The target is a regulatory protein from Streptomyces: MTEAPHPSGTPDVQGAQIRVFSPNAGLVDGVPVTAPPYGDIQDVVLSILQQRAQQMGGPALAAITDDRFGSTIHLLVHPDGSTEQLA

The starting binder is: QKKKKILKVLKKMYEKILELFENEEDLFEEVIEEFEEEAEEEEEEEVAILARAFIQGIRRAARLRRRNRRRFRSKLLFYLALLAELIIEAEQ

Predicted complex (target, then binder):
Amino acid sequence: MTEAPHPSGTPDVQGAQIRVFSPNAGLVDGVPVTAPPYGDIQDVVLSILQQRAQQMGGPALAAITDDRFGSTIHLLVHPDGSTEQLA
Amino acid sequence: QKKKKILKVLKKMYEKILELFENEEDLFEEVIEEFEEEAEEEEEEEVAILARAFIQGIRRAARLRRRNRRRFRSKLLFYLALLAELIIEAEQ
Repeated sequence: MTEAPHPSGTPDVQGAQIRVFSPNAGLVDGVPVTAPPYGDIQDVVLSILQQRAQQMGGPALAAITDDRFGSTIHLLVHPDGSTEQLA
Repeated sequence: QKKKKILKVLKKMYEKILELFENEEDLFEEVIEEFEEEAEEEEEEEVAILARAFIQGIRRAARLRRRNRRRFRSKLLFYLALLAELIIEAEQ
């Protein structure tokens, strides 16, 4: 099987859609996530993005909306864990 | 008045976190203590709460400085990015 029968409709350039509700709770692509006992939601988010980057073999893009502040930021997380801010 | 005051504090927070990002090993305690002192002096409740939330997050991140320098720097960048957007919103 060289090609999937249903190739369209799958976003492949959007990156992760992340929302942060509090220091210990948020969503990653609509899936609830919580912080570990002595971490914070940033650790959970950055770990997930790094894991995706490792699986892809390249940087993982994310749009992160923090409901506490009402702002959205865009990050690029590399497989080695380094992070860049996008415009 | 409230908008102008919030903008001033956001810019100060950005400067402090940028200083930590650039000087993380040498000056961390000095910079964070200054940040804490300034946050305690802030009279506007809303702004003081915001500053304390960032300080708490940074102190948590600092527990990783020796074990995972990249994660520590990524968390600081996360805060810098958030503050940059809040500053842009406050200027509008």

The site on the target combines a helix bearing Q42, D43 and L46, strands bearing I64, S71, I73, L75 and T83, and loops bearing D40, F69 and D80. The binder meets it mainly through its fourth helix, with help from its third. All structures and effects on binding here are computed, and none has been tested by experiment. Each step mutates the baseline, the best binder so far.

## Step 1: Position 77

L77 of the binder rests on target T83, E84 and Q85. What happens with L to Y at position 77?

Predicted binding is weaker, so leucine stays. Tyrosine keeps those neighbors, reaches target L75 and hydrogen bonds to target Q85. These added contacts do not explain the loss.

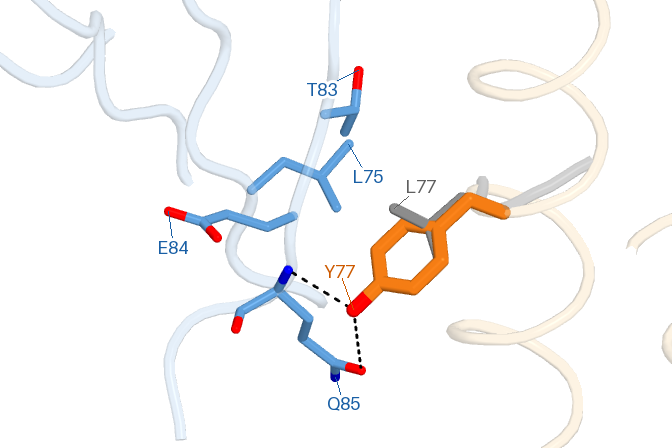
L to Y at position 77 beside target L75, T83, E84 and Q85, with the old side chain gray, the new one orange and target residues blue. Throughout, dashed lines are the polar contacts of just the one model drawn; the text follows the consensus of the predictions, so the two can differ.

## Step 2: Positions 82, 85 and 86

Binder L82 touches target F69 and I73, E85 grazes target residues 71 to 73, and L86 meets target F69. What follows from L to G at position 82, E to H at 85 and L to F at 86?

Predicted binding is much weaker, with no reliable placement of the binder. Glycine removes a hydrophobic side chain and tends to loosen helices, a plausible cause, though the three mutations cannot be separated.

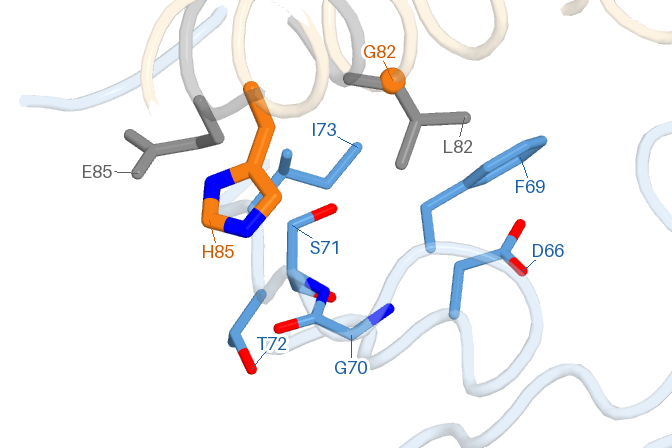
L to G at position 82 and E to H at 85, overlaid on the baseline pose near target F69, S71 and I73.

## Step 3: Positions 64, 78 and 79

Binder L64 skims target D43, F78 nestles among target Q42, I64, I73 and L75, and Y79 hydrogen bonds to target Q42. How do L to M at position 64, F to A at 78 and Y to K at 79 fare?

The variant is expected to be a far weaker binder, and its pose is uncertain. Alanine would leave the ring's hydrophobic seat empty, although the other mutations may contribute.

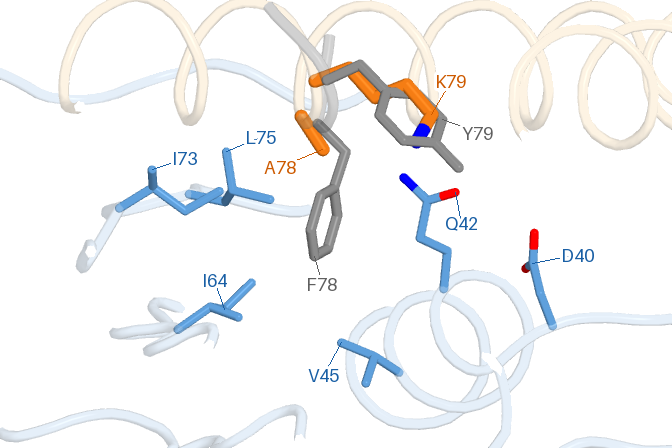
F to A at position 78 and Y to K at 79, overlaid on the baseline pose near target Q42, I64, I73 and L75.

## Step 4: Position 79

Binder Y79 both leans on target Q42 and hydrogen bonds to it. What does Y to M at position 79 do?

It is predicted to be beneficial and enters the baseline. Methionine only brushes target Q42, while binder F78 gains contact with target L46. Perhaps the flexible side chain lets its neighbor settle more snugly.

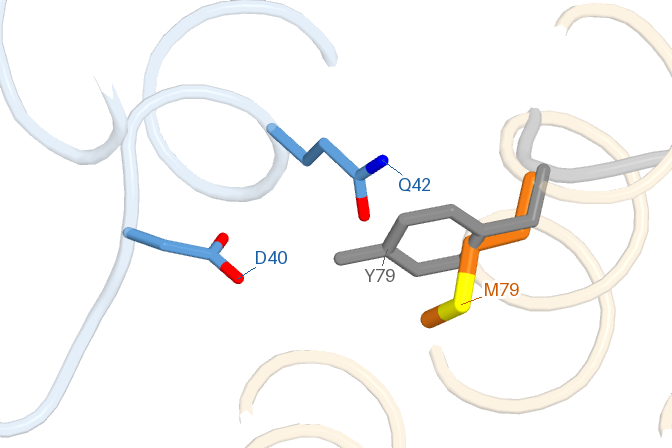
Y to M at position 79, with target D40 and Q42.

## Step 5: Position 84

Binder A84 has no lasting contact with the target. Does A to E at position 84 matter?

The mutation is predicted to be neutral, and alanine stays. Glutamate hydrogen bonds to target Q85, but such a bond may merely replace one with water.

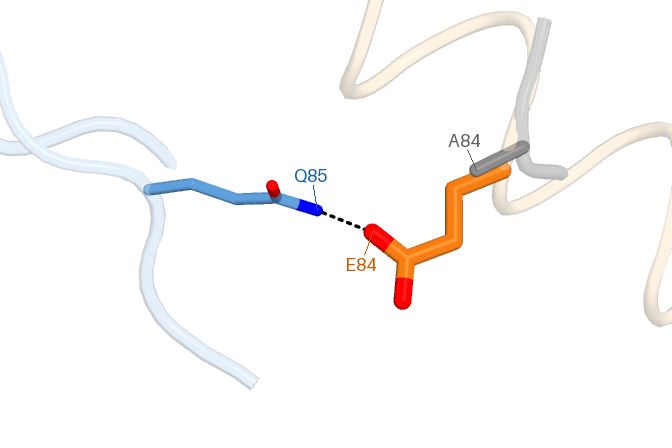
A to E at position 84, with target Q85.

## Step 6: Position 86

Binder L86 lies against target F69. What about L to M at position 86?

Predicted binding is stronger, and methionine is carried forward. It still touches target F69, while binder L77 loses target Q85. An unbranched chain may fit the ring better, though the contacts show no clear gain.

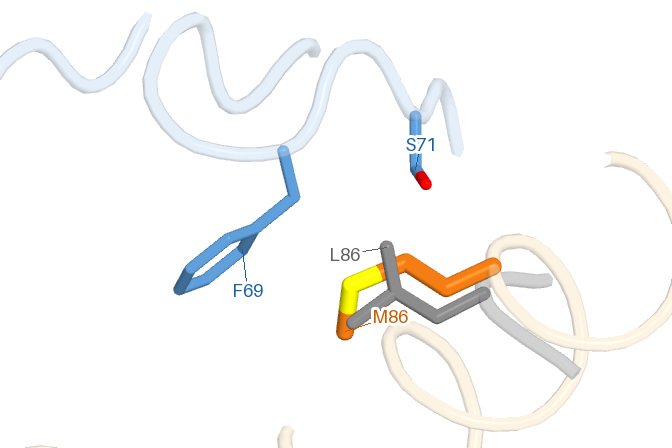
L to M at position 86, with target F69 and S71.

## Step 7: Positions 71, 77 and 78

Binder R71 hydrogen bonds to target D43, S47 and Q50, L77 touches target T83 and E84, and F78 sits among target Q42, L46, I64, I73 and L75. What comes of R to H at position 71, L to K at 77 and F to V at 78?

Predicted binding is far weaker, and no dependable pose emerges. Histidine lacks arginine's reach and valine lacks phenylalanine's bulk, so two anchors may be compromised together.

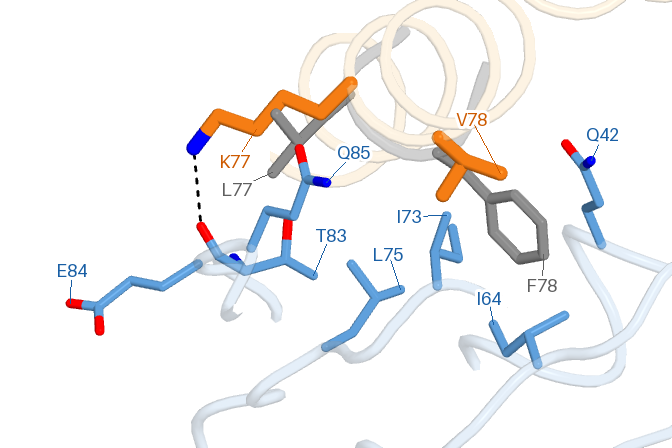
F to V at position 78 and L to K at 77, with target I64, I73, L75, T83 and E84.

## Step 8: Position 89

Binder E89 just reaches target F69 and G70. What is the effect of E to S at position 89?

Predicted binding is about the same, so glutamate remains. Serine makes no persistent contact, and binder R60 and R63 lose hydrogen bonds to the backbone of target G39 and Y38. These contacts appear dispensable.

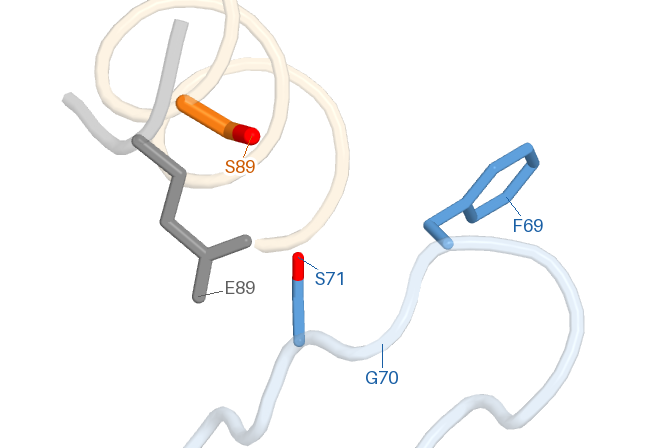
E to S at position 89, with target F69, G70 and S71.

## Step 9: Positions 68, 77 and 86

Binder N68, in a loop, stays clear of the target, L77 touches target T83 and E84, and M86 meets target F69. Where do N to R at position 68, L to V at 77 and M to Q at 86 lead?

The result is expected to be a much stronger binder and becomes the baseline. Binder R68 remains out of contact, and V77 keeps leucine's partners. Q86 still lies against target F69 but adds hydrogen bonds to its backbone and to target S71. Elsewhere, binder A53 gains target F69, and R70 bonds to the backbone of target D80. Glutamine's pairing of packing with hydrogen bonds is an attractive explanation, but the gain belongs to the trio.

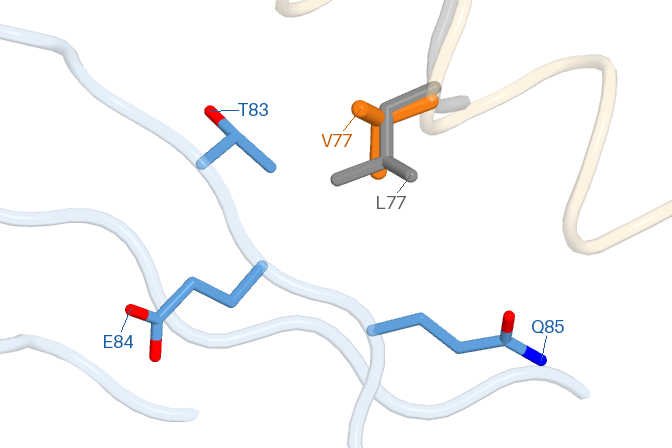
L to V at position 77, with target T83, E84 and Q85.

## Step 10: Position 66

Binder R66 has no regular partner on the target. How does R to N at position 66 turn out?

It is predicted to be neutral and is not kept. Asparagine also finds no partner, suggesting that this charge matters little to the interface.

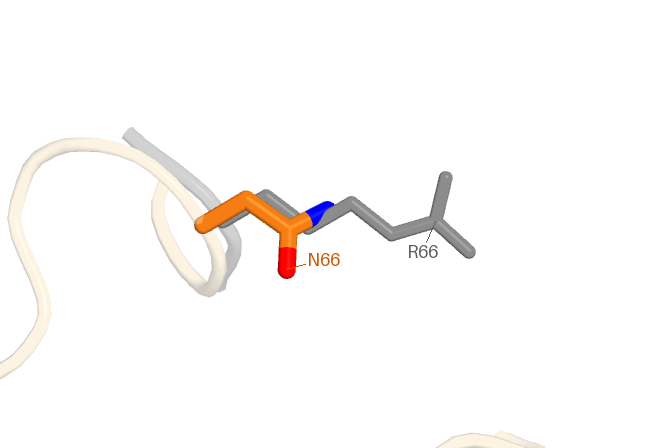
R to N at position 66, with no target residue near enough to draw.

## Step 11: Position 50

Binder L50 presses on target F69 from the third helix. What does L to I at position 50 bring?

Predicted binding is essentially unchanged, and leucine stays. Isoleucine touches the ring more lightly, and binder Q86 loses its bond to target S71. That bond alone therefore seems unlikely to explain step 9.

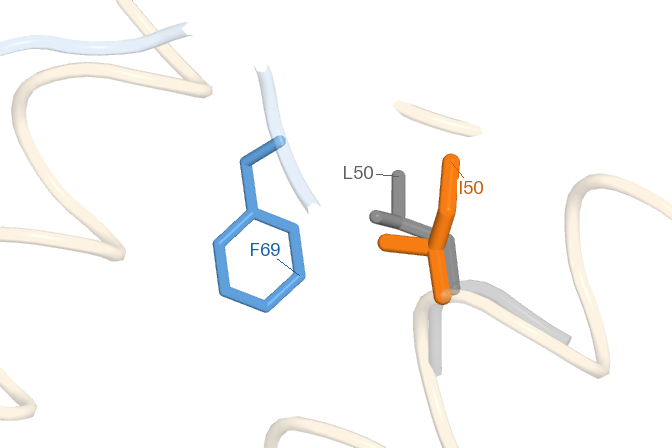
L to I at position 50, with target F69.

## Step 12: Position 82

Binder L82 contacts target D66, F69 and I73. What should we expect from L to K at position 82?

This is predicted to be strongly deleterious, leaving no trustworthy pose. Although target D66 offers an opposite charge, burying lysine between two hydrophobic residues probably costs too much. Together with step 2, this suggests a need for a substantial nonpolar side chain.

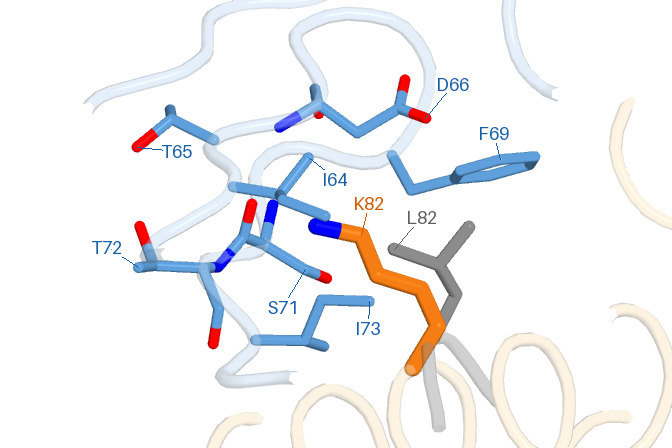
L to K at position 82, overlaid on the baseline pose near target D66, F69 and I73.

## Step 13: Positions 75, 79 and 84

Binder K75 forms salt bridges with target D40 and D43, M79 brushes target Q42, and A84 has no partner. How do K to M at position 75, M to K at 79 and A to E at 84 play out?

Predicted binding is much weaker. M75 keeps packing but cannot form salt bridges. K79 pairs with target D40 and bonds to target Q42, while E84 grazes target Q85. Binder A53 and F54 both lose target F69. Moving the charge apparently fails to replace K75, though no mutation is isolated.

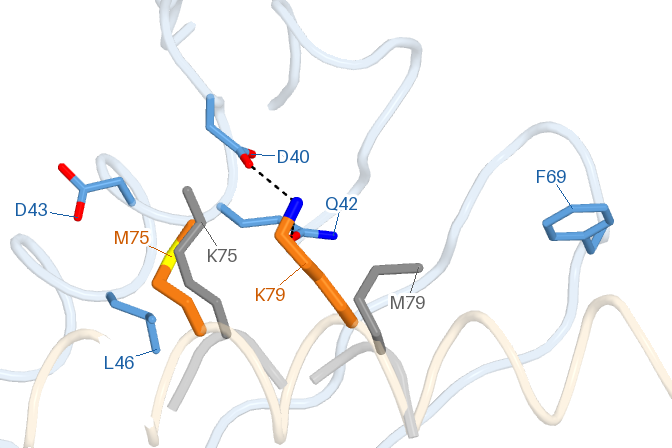
K to M at position 75 and M to K at 79, with target D40, Q42 and D43.

## Step 14: Positions 53, 72 and 85

Binder A53 touches target F69, F72 has no steady contact, and E85 rests on target S71. What results from A to I at position 53, F to Y at 72 and E to Q at 85?

The variant is expected to be a weaker binder. I53 adds contact with target R68, binder Q85 adds target I73, and Y72 stays clear, while binder K75 loses target Q42. The contacts identify no clear cause.

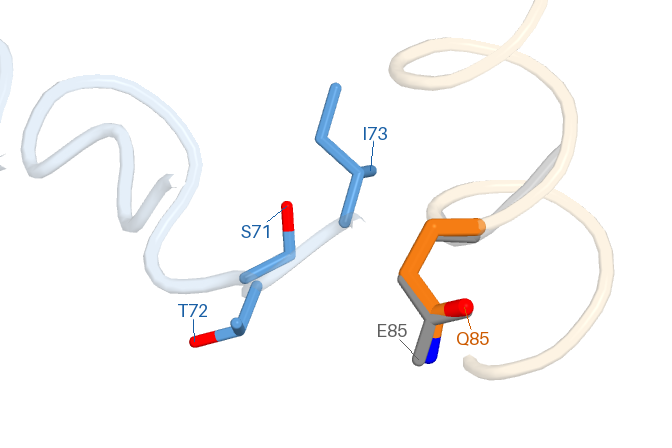
E to Q at position 85, with target S71, T72 and I73.

## Step 15: Position 85

Binder E85 sits against target S71. What happens with E to Y at position 85?

Predicted binding is far weaker, and the binder cannot be placed reliably. The ring may crowd the target strand, or the lost charge may matter.

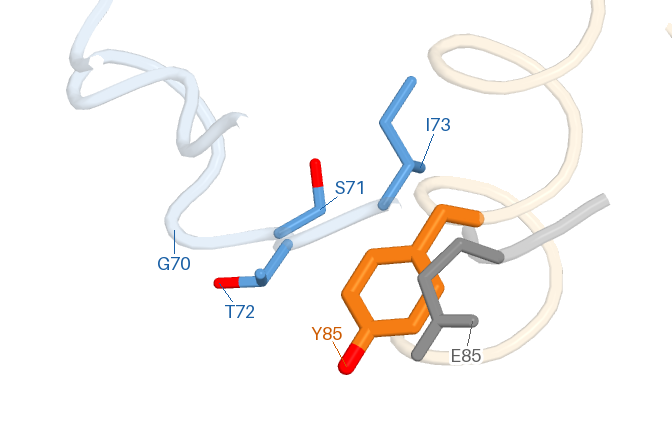
E to Y at position 85, with target G70, S71, T72 and I73.

## Step 16: Positions 79, 85 and 86

Binder M79 skims target Q42, E85 touches target S71, and Q86 bonds to target F69 and S71. What about M to K at position 79, E to Q at 85 and Q to M at 86?

The set is predicted to be highly deleterious. K79 bonds to target Q42 and binder Q85 keeps target S71, but M86 only packs against target F69. Losing glutamine's hydrogen bonds may contribute, though both other mutations have also appeared in variants with weaker predicted binding.

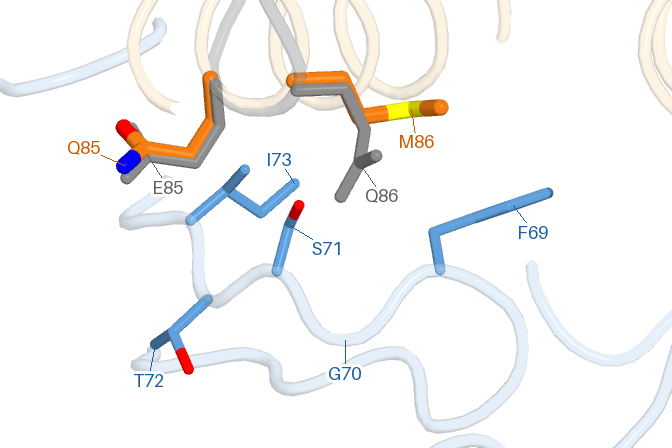
Q to M at position 86 and E to Q at 85, with target F69, S71 and I73.

## Step 17: Positions 45, 66 and 86

Binder E45 and R66 stand apart from the target, while Q86 bonds to target F69 and S71. How do E to A at position 45, R to N at 66 and Q to M at 86 fare?

Predicted binding is much weaker. A45 and N66 make no contacts, and M86 packs on target F69 without hydrogen bonding. Since the mutation at 66 alone is predicted to be neutral, suspicion falls on 86, although an indirect effect from 45 remains possible.

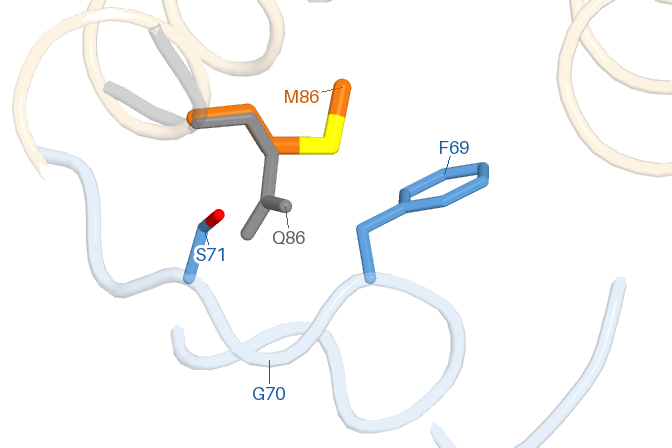
Q to M at position 86, with target F69, G70 and S71.

## Step 18: Positions 60, 64 and 85

Binder R60 touches target P23 and D40 near the like charge of target R68, L64 grazes target D43, and E85 meets target S71. What follows from R to L at position 60, L to I at 64 and E to D at 85?

This is expected to be a far weaker binder. L60 retains only target D40, and binder I64 still grazes target D43. D85 hydrogen bonds to target S71 and the backbone of target T72. Losing arginine beside an acid, or shortening the side chain at 85, could outweigh those bonds.

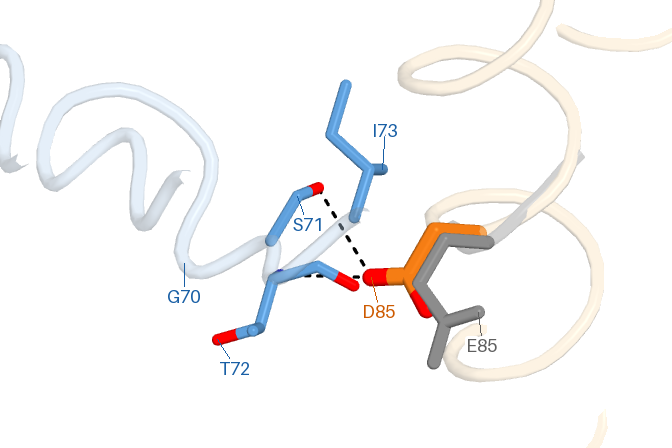
E to D at position 85, with target S71, T72 and I73.

## Step 19: Position 54

Binder F54 lies against target F69. What does F to L at position 54 do?

The mutation is predicted to be strongly deleterious. Leucine makes no lasting target contact, and binder K75 loses target Q42. The larger aromatic side chain is probably needed to reach target F69.

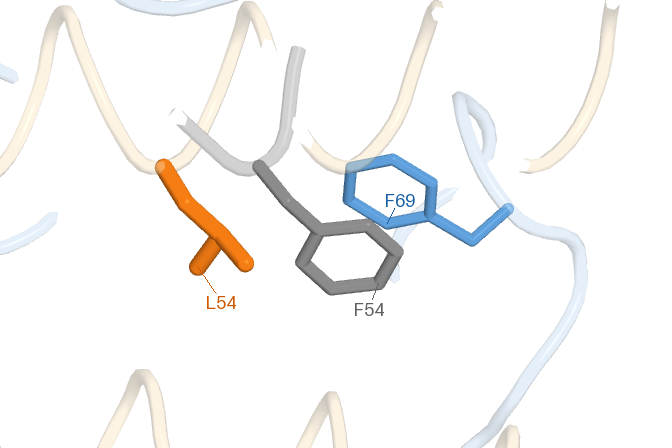
F to L at position 54, with target F69.

## What the target wants

The best design comes from step 9, with M79, R68, V77 and Q86 replacing the original binder residues. Its modeled interface is confident, and its predicted binding is much stronger than at the start.

Its sequence is: QKKKKILKVLKKMYEKILELFENEEDLFEEVIEEFEEEAEEEEEEEVAILARAFIQGIRRAARLRRRRRRRFRSKLVFMLALLAEQIIEAEQ

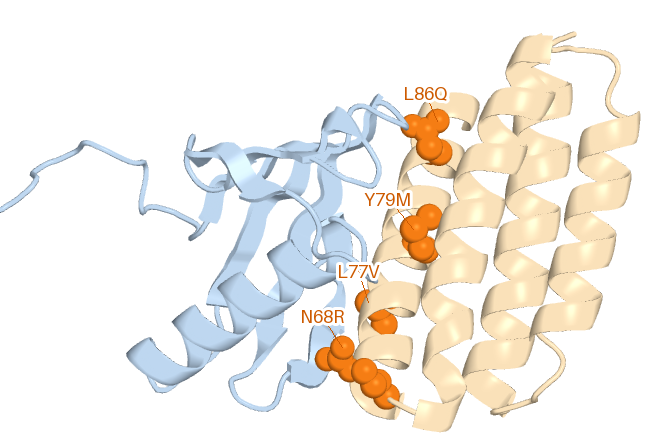
The final complex, with the target pale blue, the binder pale orange and side chains that differ from the start as orange spheres.

The predictions favor surrounding target F69 with an aromatic ring at binder position 54, leucine at 82 and leucine or isoleucine at 50. Glutamine at 86 appears to suit this loop by both packing and hydrogen bonding. They also favor keeping binder F78 against target I64, I73 and L75, and binder R71 and K75 facing the acidic patch at target D40 and D43, though these three were only mutated in combinations. Binder R70 and S74, never varied, bond to the target around D80, G81 and T83.

Methionine is favored at binder position 79, a modest nonpolar side chain at 77 and glutamate at 85, while 66, 84 and 89 tolerate the mutations tried. The predictions argue against a charge at 82, tyrosine at 77 or 85, and shrinking the hydrophobic anchors. Extra hydrogen bonds alone are no guarantee of stronger predicted binding.